# A nanobody against a Bradyrhizobium zinc-finger protein

The starting design is a 121-residue nanobody that sits with all three CDR loops against a zinc-finger domain-containing transcription factor protein from an unclassified Bradyrhizobium.

Target: MFAEMRGRRNMANLKPISCPLCGAEAQDITVATFDGRTICCGFCGDYDVSGTVFEAGLLDRLDRRRRLDALERAKGSAPSGKRPMITSHDL

Starting design: QVQLVESGGGLVQAGGSLRLSCTASGYIVGLLAMAWYRQAPGKERELVAAISTKGSTLYADSVKGRFTISRDNTKNTVSLQMDSLKPEDTAVYYCNARLLRIELGRTEDFWGQGTQVTVSS

Computed backbone of the complex, before any changes:
Amino acid sequence: MFAEMRGRRNMANLKPISCPLCGAEAQDITVATFDGRTICCGFCGDYDVSGTVFEAGLLDRLDRRRRLDALERAKGSAPSGKRPMITSHDL
Amino acid sequence: QVQLVESGGGLVQAGGSLRLSCTASGYIVGLLAMAWYRQAPGKERELVAAISTKGSTLYADSVKGRFTISRDNTKNTVSLQMDSLKPEDTAVYYCNARLLRIELGRTEDFWGQGTQVTVSS
Repeated sequence: MFAEMRGRRNMANLKPISCPLCGAEAQDITVATFDGRTICCGFCGDYDVSGTVFEAGLLDRLDRRRRLDALERAKGSAPSGKRPMITSHDL
Repeated sequence: QVQLVESGGGLVQAGGSLRLSCTASGYIVGLLAMAWYRQAPGKERELVAAISTKGSTLYADSVKGRFTISRDNTKNTVSLQMDSLKPEDTAVYYCNARLLRIELGRTEDFWGQGTQVTVSS
């Protein structure tokens, strides 16, 4: 008899977020066990932010240029083939 | 509305210890990102320590190894244990809480009134 609630579970896989770095529409693709956020942004690429940096609002307290500089520093530290992860050391 | 009350500040000699406490009301502290900031006269407010809702911690380089942030959900408090205090730790210490409702696009930022810590040489 049908199809009443399965659409809601599909919508749970789409977690829109404003990109913490550039403000554009992005997706929150964080797996449940990660203490942090994993962001998929069409402009900034895919990246991680540690839970303490994200939750304490440390990126919110920076201007856009400093946010993007932090991503570039995180890219410099990232192992080959791995997403960069912004931590407090990159700020 | 979240309200934060700091306690435990005071005067201590260099090398001594203090324990600051921040009690939250209005929300469960385990749902808040909690942090301690400090501000010395003539200086900008700076982050000292933070604890995520999942329990990860972060410290300013100047306090690593000497300060410990912790959360007690049963008392709805966050604490800062400060050991090996130095005169440069003298500041007003502020408790900060962030309420993160990312799914609703809302983030709220709350501050306590501050508690004075004075470290004499």

Numbering is sequential along each chain, not by an antibody scheme. CDR2 lies by target Asp35 and Thr52, all three loops meet target Glu55, and CDR3 and the framework reach target Arg61. Every structure, gain, loss and tie described here is a computational estimate, not a measurement. Each candidate is compared with the working design, the best so far.

## Candidate 1: S56K

Q: Binder Ser56, in CDR2, hydrogen-bonds to target Asp35. Is the interaction likely to be reinforced by S56K?

A: No, it is likely undermined, and no reliable pose emerges. Despite its complementary charge, lysine may be too long to replace serine's close hydrogen bond.

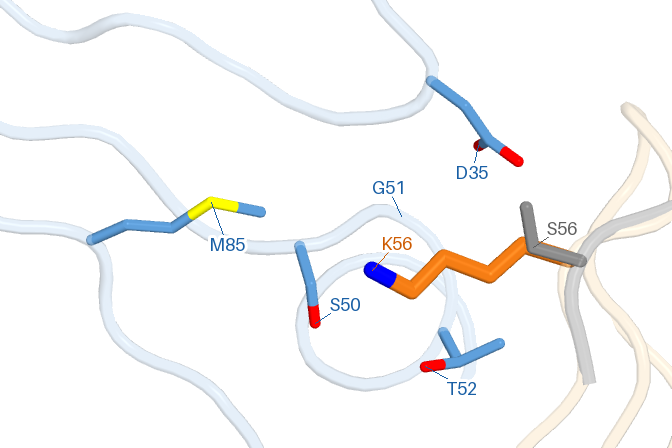
S56K overlaid on the earlier pose near target Asp35 and Thr52, with the old side chain gray, the new one orange and target residues blue. Throughout, dashed lines are the polar contacts of just the one model drawn; the text follows the consensus of the predictions, so the two can differ.

## Candidate 2: T57D

Q: Binder Thr57, in CDR2, grazes target Thr52. Would ordering T57D give me a better binder?

A: No, a worse one is predicted, with uncertain placement. So faint a contact explains little, though added negative charge may be unwelcome on this acidic face.

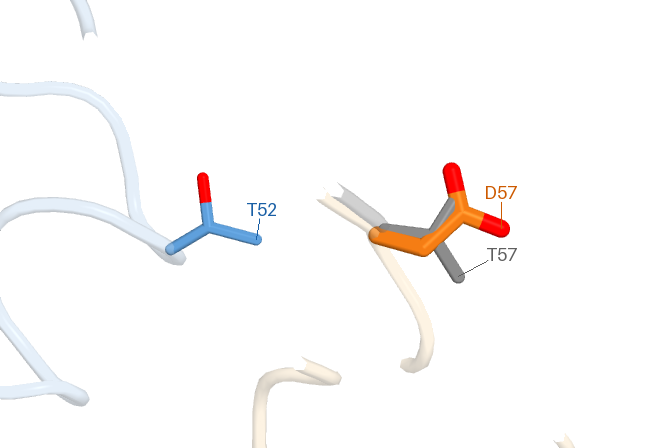
T57D overlaid on the earlier pose beside target Thr52.

## Candidate 3: S52T

Q: Binder Ser52, in CDR2, hydrogen-bonds to target Asp35 and rests against target Thr52. If we introduce S52T, should we expect improvement?

A: Yes, improvement is expected. Threonine gives up the hydrogen bond but fits against target Gly51, Thr52 and Glu55, its extra methyl probably filling space along this helix. S52T joins the working design.

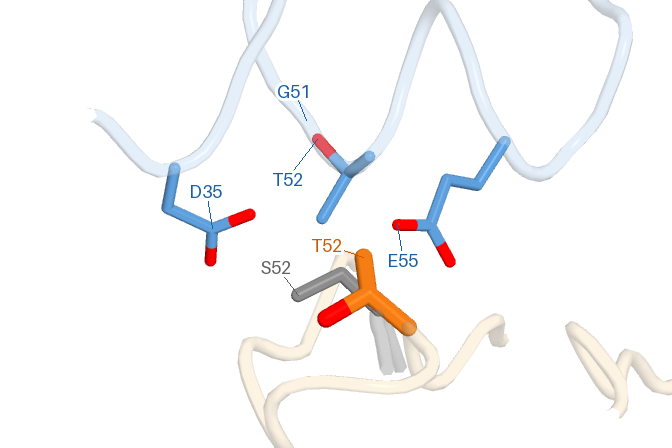
S52T with target Asp35, Gly51, Thr52 and Glu55.

## Candidate 4: R98Q

Q: Binder Arg98, in CDR3, salt-bridges to target Asp60, hydrogen-bonds to the Glu55 backbone and lies across Ala56 and Gly57, close to the like-charged Arg61. Is R98Q likely to reinforce the interaction?

A: No, it is likely undermined severely, and the pose becomes unreliable. Shorter, neutral glutamine cannot form the salt bridge, which probably outweighs any relief from repulsion.

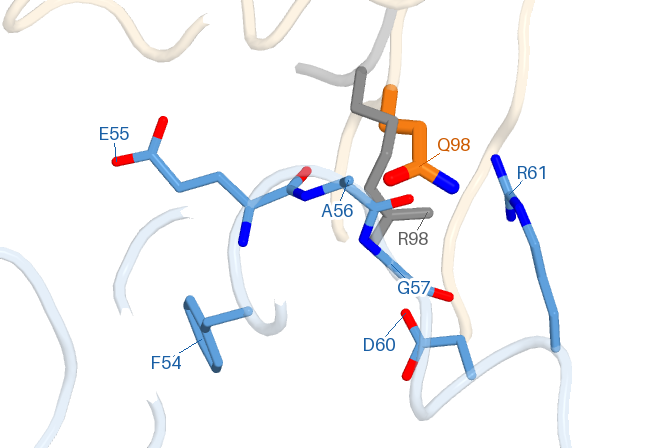
R98Q overlaid on the earlier pose near target Glu55, Asp60 and Arg61.

## Candidate 5: A33L

Q: Binder Ala33, in CDR1, sits against target Glu55. Would ordering A33L give me a better binder?

A: No, a far worse one is predicted, without a dependable pose. There is probably too little room for leucine against the helix.

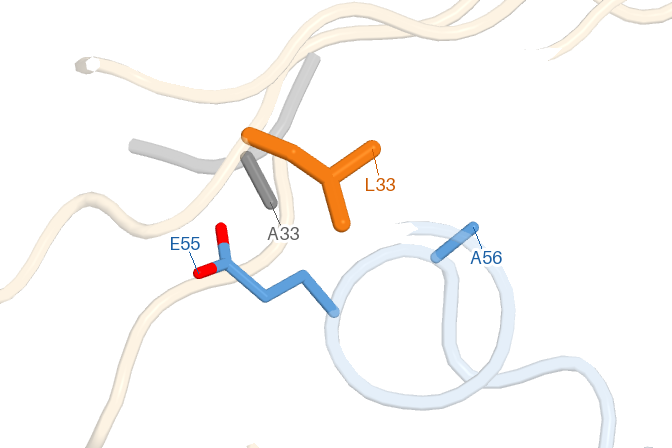
A33L overlaid on the earlier pose beside target Glu55 and Ala56.

## Candidate 6: S56D

Q: Binder Ser56 hydrogen-bonds to target Asp35. If we introduce S56D, should we expect improvement?

A: No, expect a steep decline, with no trustworthy placement. Replacing a hydrogen-bond donor with a carboxylate likely sets two negative charges against each other.

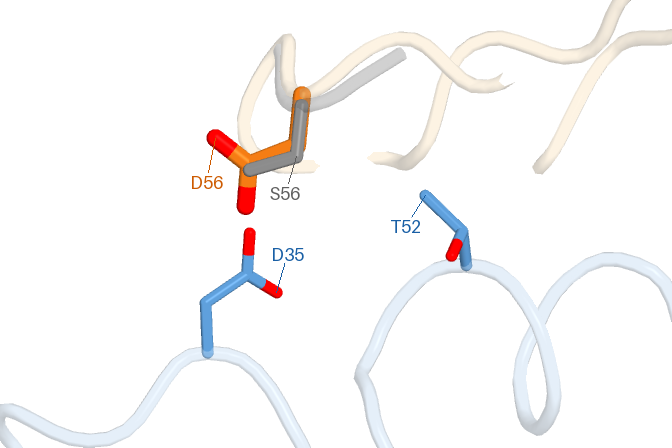
S56D overlaid on the earlier pose near target Asp35 and Thr52.

## Candidate 7: T52E

Q: Binder Thr52 fits against target Gly51, Thr52 and Glu55. Is the interaction likely to be reinforced by T52E?

A: No, it is likely undermined, and the model settles on no firm pose. Glutamate probably brings too much length and the same charge as nearby target Asp35 and Glu55.

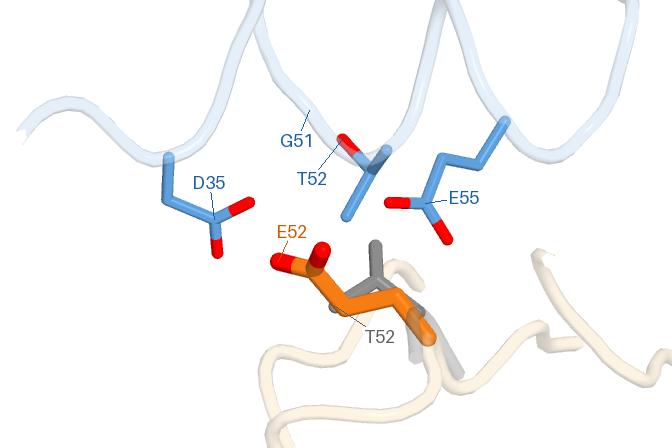
T52E overlaid on the earlier pose among target Asp35, Gly51, Thr52 and Glu55.

## Candidate 8: T53S

Q: Binder Thr53, in CDR2, presses on target Glu55 and hydrogen-bonds to it through backbone and side chain. Would ordering T53S give me a better binder?

A: Yes, a far better one is predicted. Serine keeps both hydrogen bonds, and removing the methyl seems to let CDR1 settle closer. Binder Leu32 now touches target Glu55, while binder Ala33 gains a backbone hydrogen bond to it and contact with target Ala56. In CDR3, Leu100 leaves target Glu55 and Ile102 leaves target Phe54. T53S is carried forward.

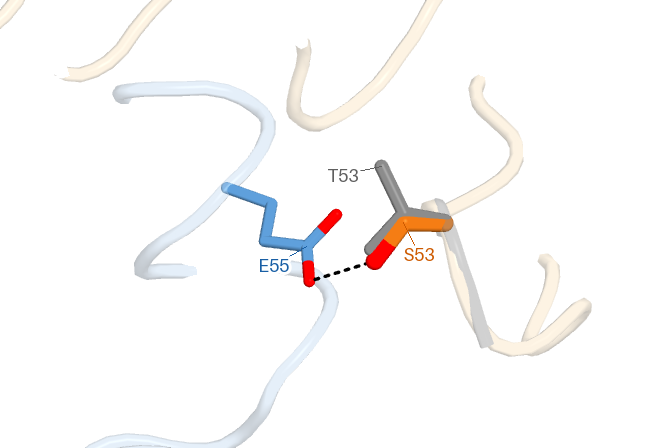
T53S beside target Glu55.

## Candidate 9: I102P

Q: Binder Ile102, in CDR3, now has no steady target contact. If we introduce I102P, should we expect improvement?

A: No, expect no meaningful change. Proline makes no lasting contact either, and the loop apparently tolerates its rigidity. The working design keeps isoleucine.

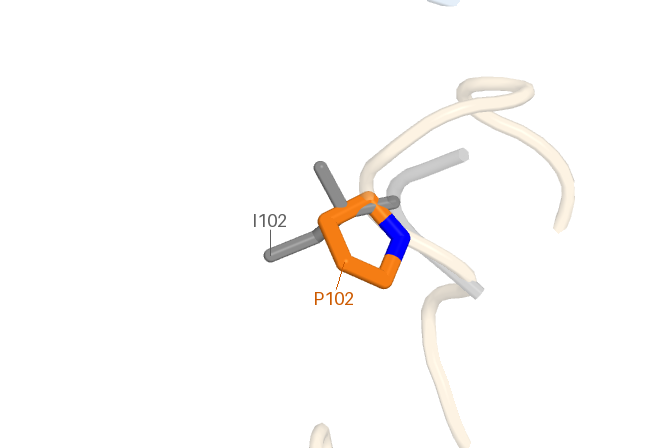
I102P, with no target residue close enough to draw.

## Candidate 10: T52I

Q: Binder Thr52 now rests against target Thr52 and Glu55. Is the interaction likely to be reinforced by T52I?

A: No, it is likely undermined. Isoleucine touches the same residues, but its bulk may lift CDR1 away: binder Ala33 loses its hydrogen bond and packing with the helix. Binder Asp109 also nears the like-charged target Asp60. A new salt bridge from binder Lys54 to target Asp35 and a hydrogen bond from binder Arg98 to the target's Phe54 backbone apparently cannot compensate.

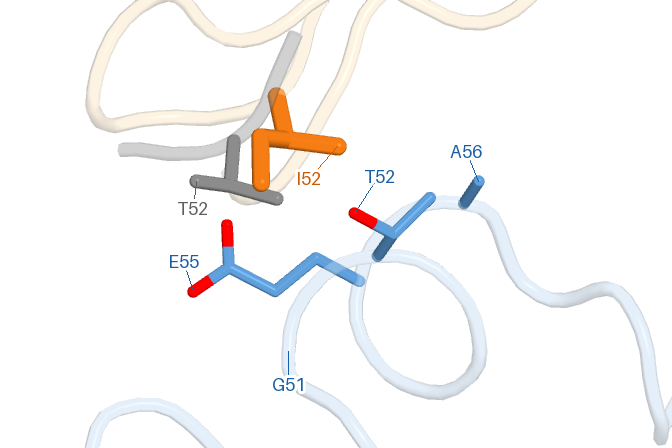
T52I with target Gly51, Thr52, Glu55 and Ala56.

## Candidate 11: L32F

Q: Binder Leu32, in CDR1, touches target Glu55. Would ordering L32F give me a better binder?

A: No, a far worse one is predicted. Phenylalanine contacts target Phe54 as well as Glu55, but binder Gly105 loses a backbone hydrogen bond with target Ser18. The ring may push CDR3 off that strand.

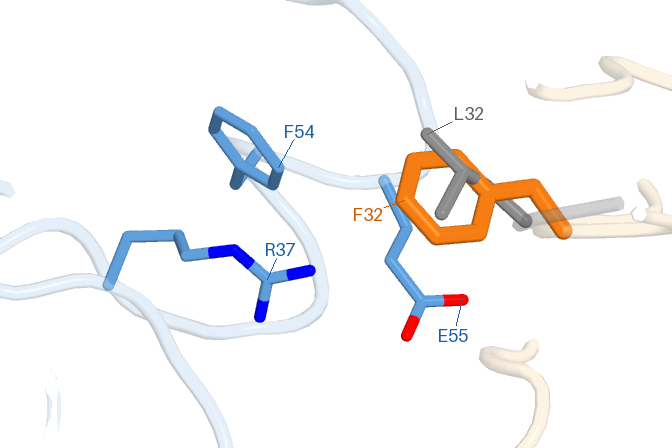
L32F with target Arg37, Phe54 and Glu55.

## Candidate 12: S53K

Q: Binder Ser53 makes two hydrogen bonds to target Glu55. If we introduce S53K, should we expect improvement?

A: No, expect no meaningful change. However, the nanobody takes a different pose, with lysine only brushing target Glu25, so the tie does not show that lysine suits the original site. Serine stays.

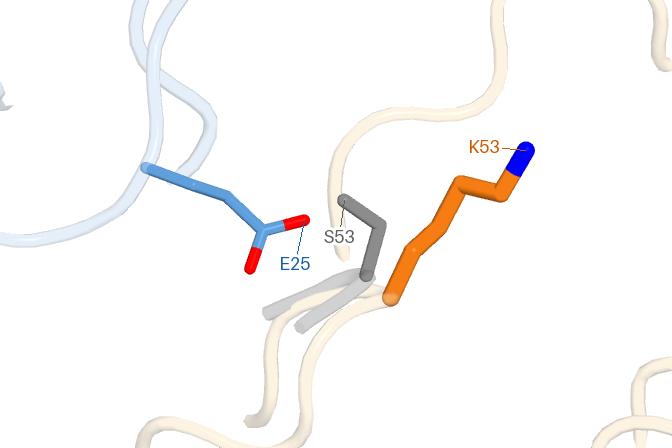
S53K near target Glu25, with the old binder overlaid on the new pose.

## Candidate 13: S56F

Q: Binder Ser56 hydrogen-bonds to target Asp35. Is the interaction likely to be reinforced by S56F?

A: No, it is likely undermined. The ring only skims target Asp35 and Thr52, and binder Leu58 loses contact with target Ser88. Although binder Lys54 gains a salt bridge to that aspartate, the missing hydrogen bond probably matters more.

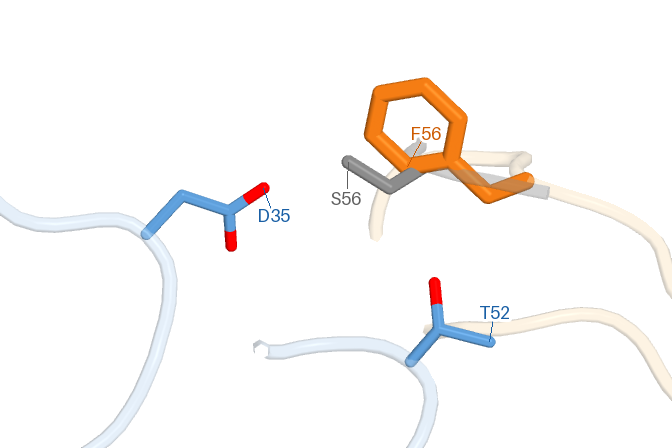
S56F near target Asp35 and Thr52.

## Candidate 14: R98G

Q: Binder Arg98 spans target Glu55, Ala56 and Gly57 and pairs with Asp60, near Arg61. Would ordering R98G give me a better binder?

A: No, a far worse one is predicted, and its placement is uncertain. Together with R98Q, this suggests that the site needs arginine's reach and charge.

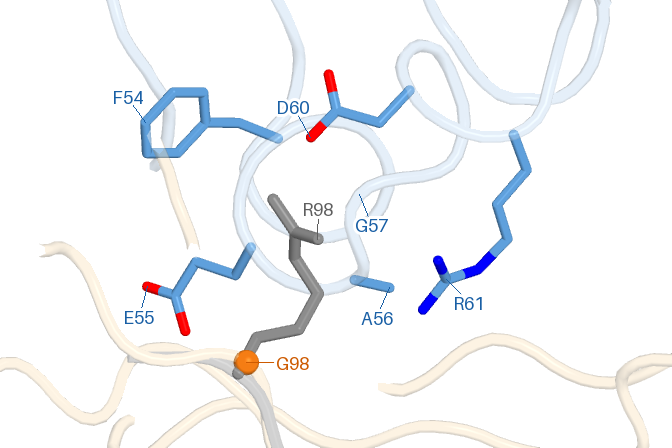
R98G overlaid on the earlier pose near target Glu55, Asp60 and Arg61.

## Candidate 15: S56N

Q: Binder Ser56 donates a hydrogen bond to target Asp35. If we introduce S56N, should we expect improvement?

A: Yes, improvement is expected. Asparagine keeps the bond, although binder Leu58 parts from target Ser88. The contacts do not explain the gain, but a compact, neutral amide may meet the carboxylate at a better angle. S56N joins the working design.

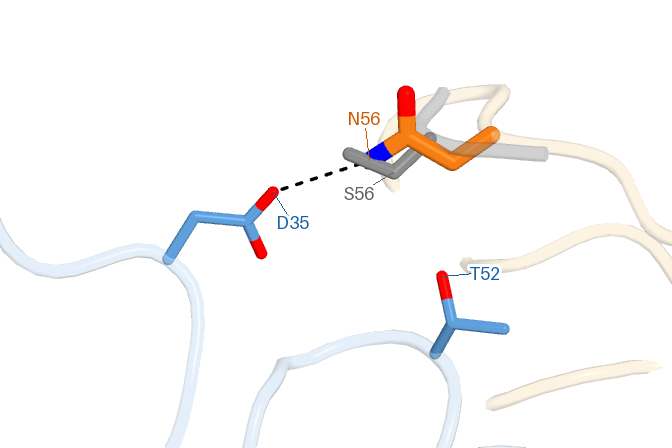
S56N with target Asp35 and Thr52.

## Candidate 16: G105I

Q: Binder Gly105, in CDR3, forms a backbone-to-backbone hydrogen bond with target Ser18. Is G105I likely to reinforce the interaction?

A: No, it is likely undermined. Isoleucine keeps the bond and touches target Pro16, but binder Lys54 and Leu58 lose their packing against target Asp35 and Thr52, respectively. A side chain here may tilt the nanobody.

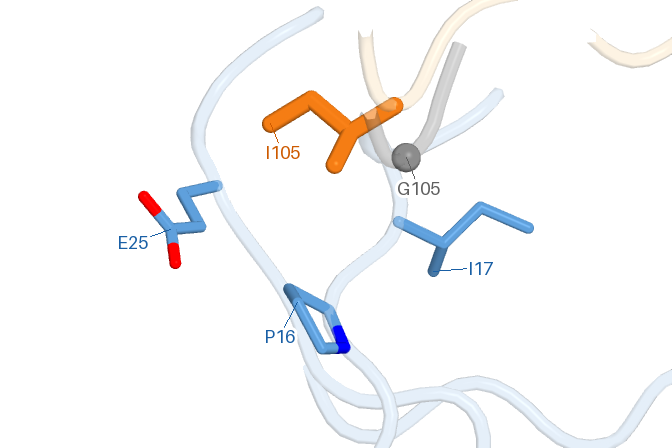
G105I near target Pro16, Ile17 and Glu25.

## Candidate 17: G105T

Q: Binder Gly105 pairs with the backbone of target Ser18. Would ordering G105T give me a better binder?

A: No, a worse one is predicted. Threonine retains the pairing, adds another hydrogen bond to target Ser18 and touches target Pro16 and Ile17. Yet binder Leu58 again leaves target Thr52, suggesting that a branched residue here disturbs the wider fit.

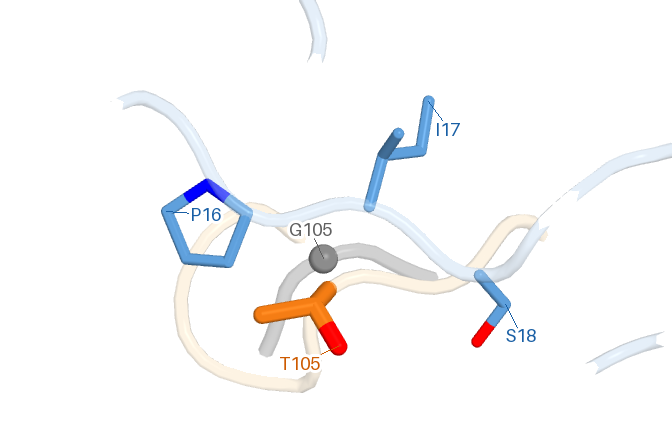
G105T with target Pro16, Ile17 and Ser18.

## Candidate 18: M34R

Q: Binder Met34, in CDR1, makes no steady target contact. If we introduce M34R, should we expect improvement?

A: No, expect a decline. Arginine makes none either, so contacts offer no explanation. This position usually faces the nanobody's core, where a charge could unsettle the loop.

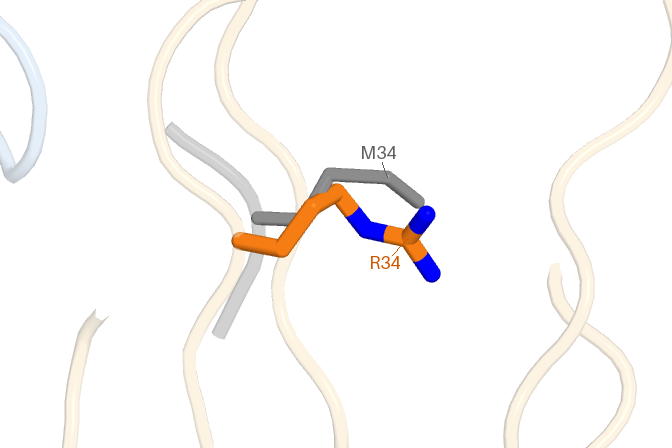
M34R, with no target residue close enough to draw.

## The final design and what the target favors

The best design overall is candidate 15, carrying S52T, T53S and S56N. It has a confidently modelled interface and is predicted to be far better than the start.

Final design: QVQLVESGGGLVQAGGSLRLSCTASGYIVGLLAMAWYRQAPGKERELVAAITSKGNTLYADSVKGRFTISRDNTKNTVSLQMDSLKPEDTAVYYCNARLLRIELGRTEDFWGQGTQVTVSS

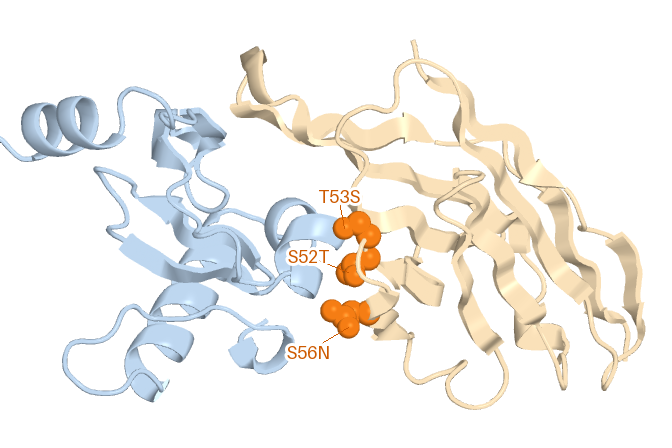
The final complex, with the target pale blue, the binder pale orange and the side chains changed from the start as orange spheres.

The predictions favor a close fit around target Glu55, with leucine at binder position 32, a small alanine at 33, threonine at 52 and a hydrogen-bonding serine at 53. At target Asp35, they favor a compact, neutral donor at binder position 56, preferably asparagine, alongside a salt bridge from binder Lys54.

Binder Arg98 supplies the long, positive side chain for target Asp60, and glycine is favored at binder position 105, against target Ser18. Binder Tyr37 and Asp109 hold target Arg61 in the model, though neither is varied.

The predictions disfavor acidic residues at binder positions 52, 56 and 57, added bulk at 32 and 33, anything larger than threonine tried at 52, lysine or phenylalanine at 56, arginine at 34 and branched side chains at 105. Extra local contacts appear to help only when the rest of the interface stays seated.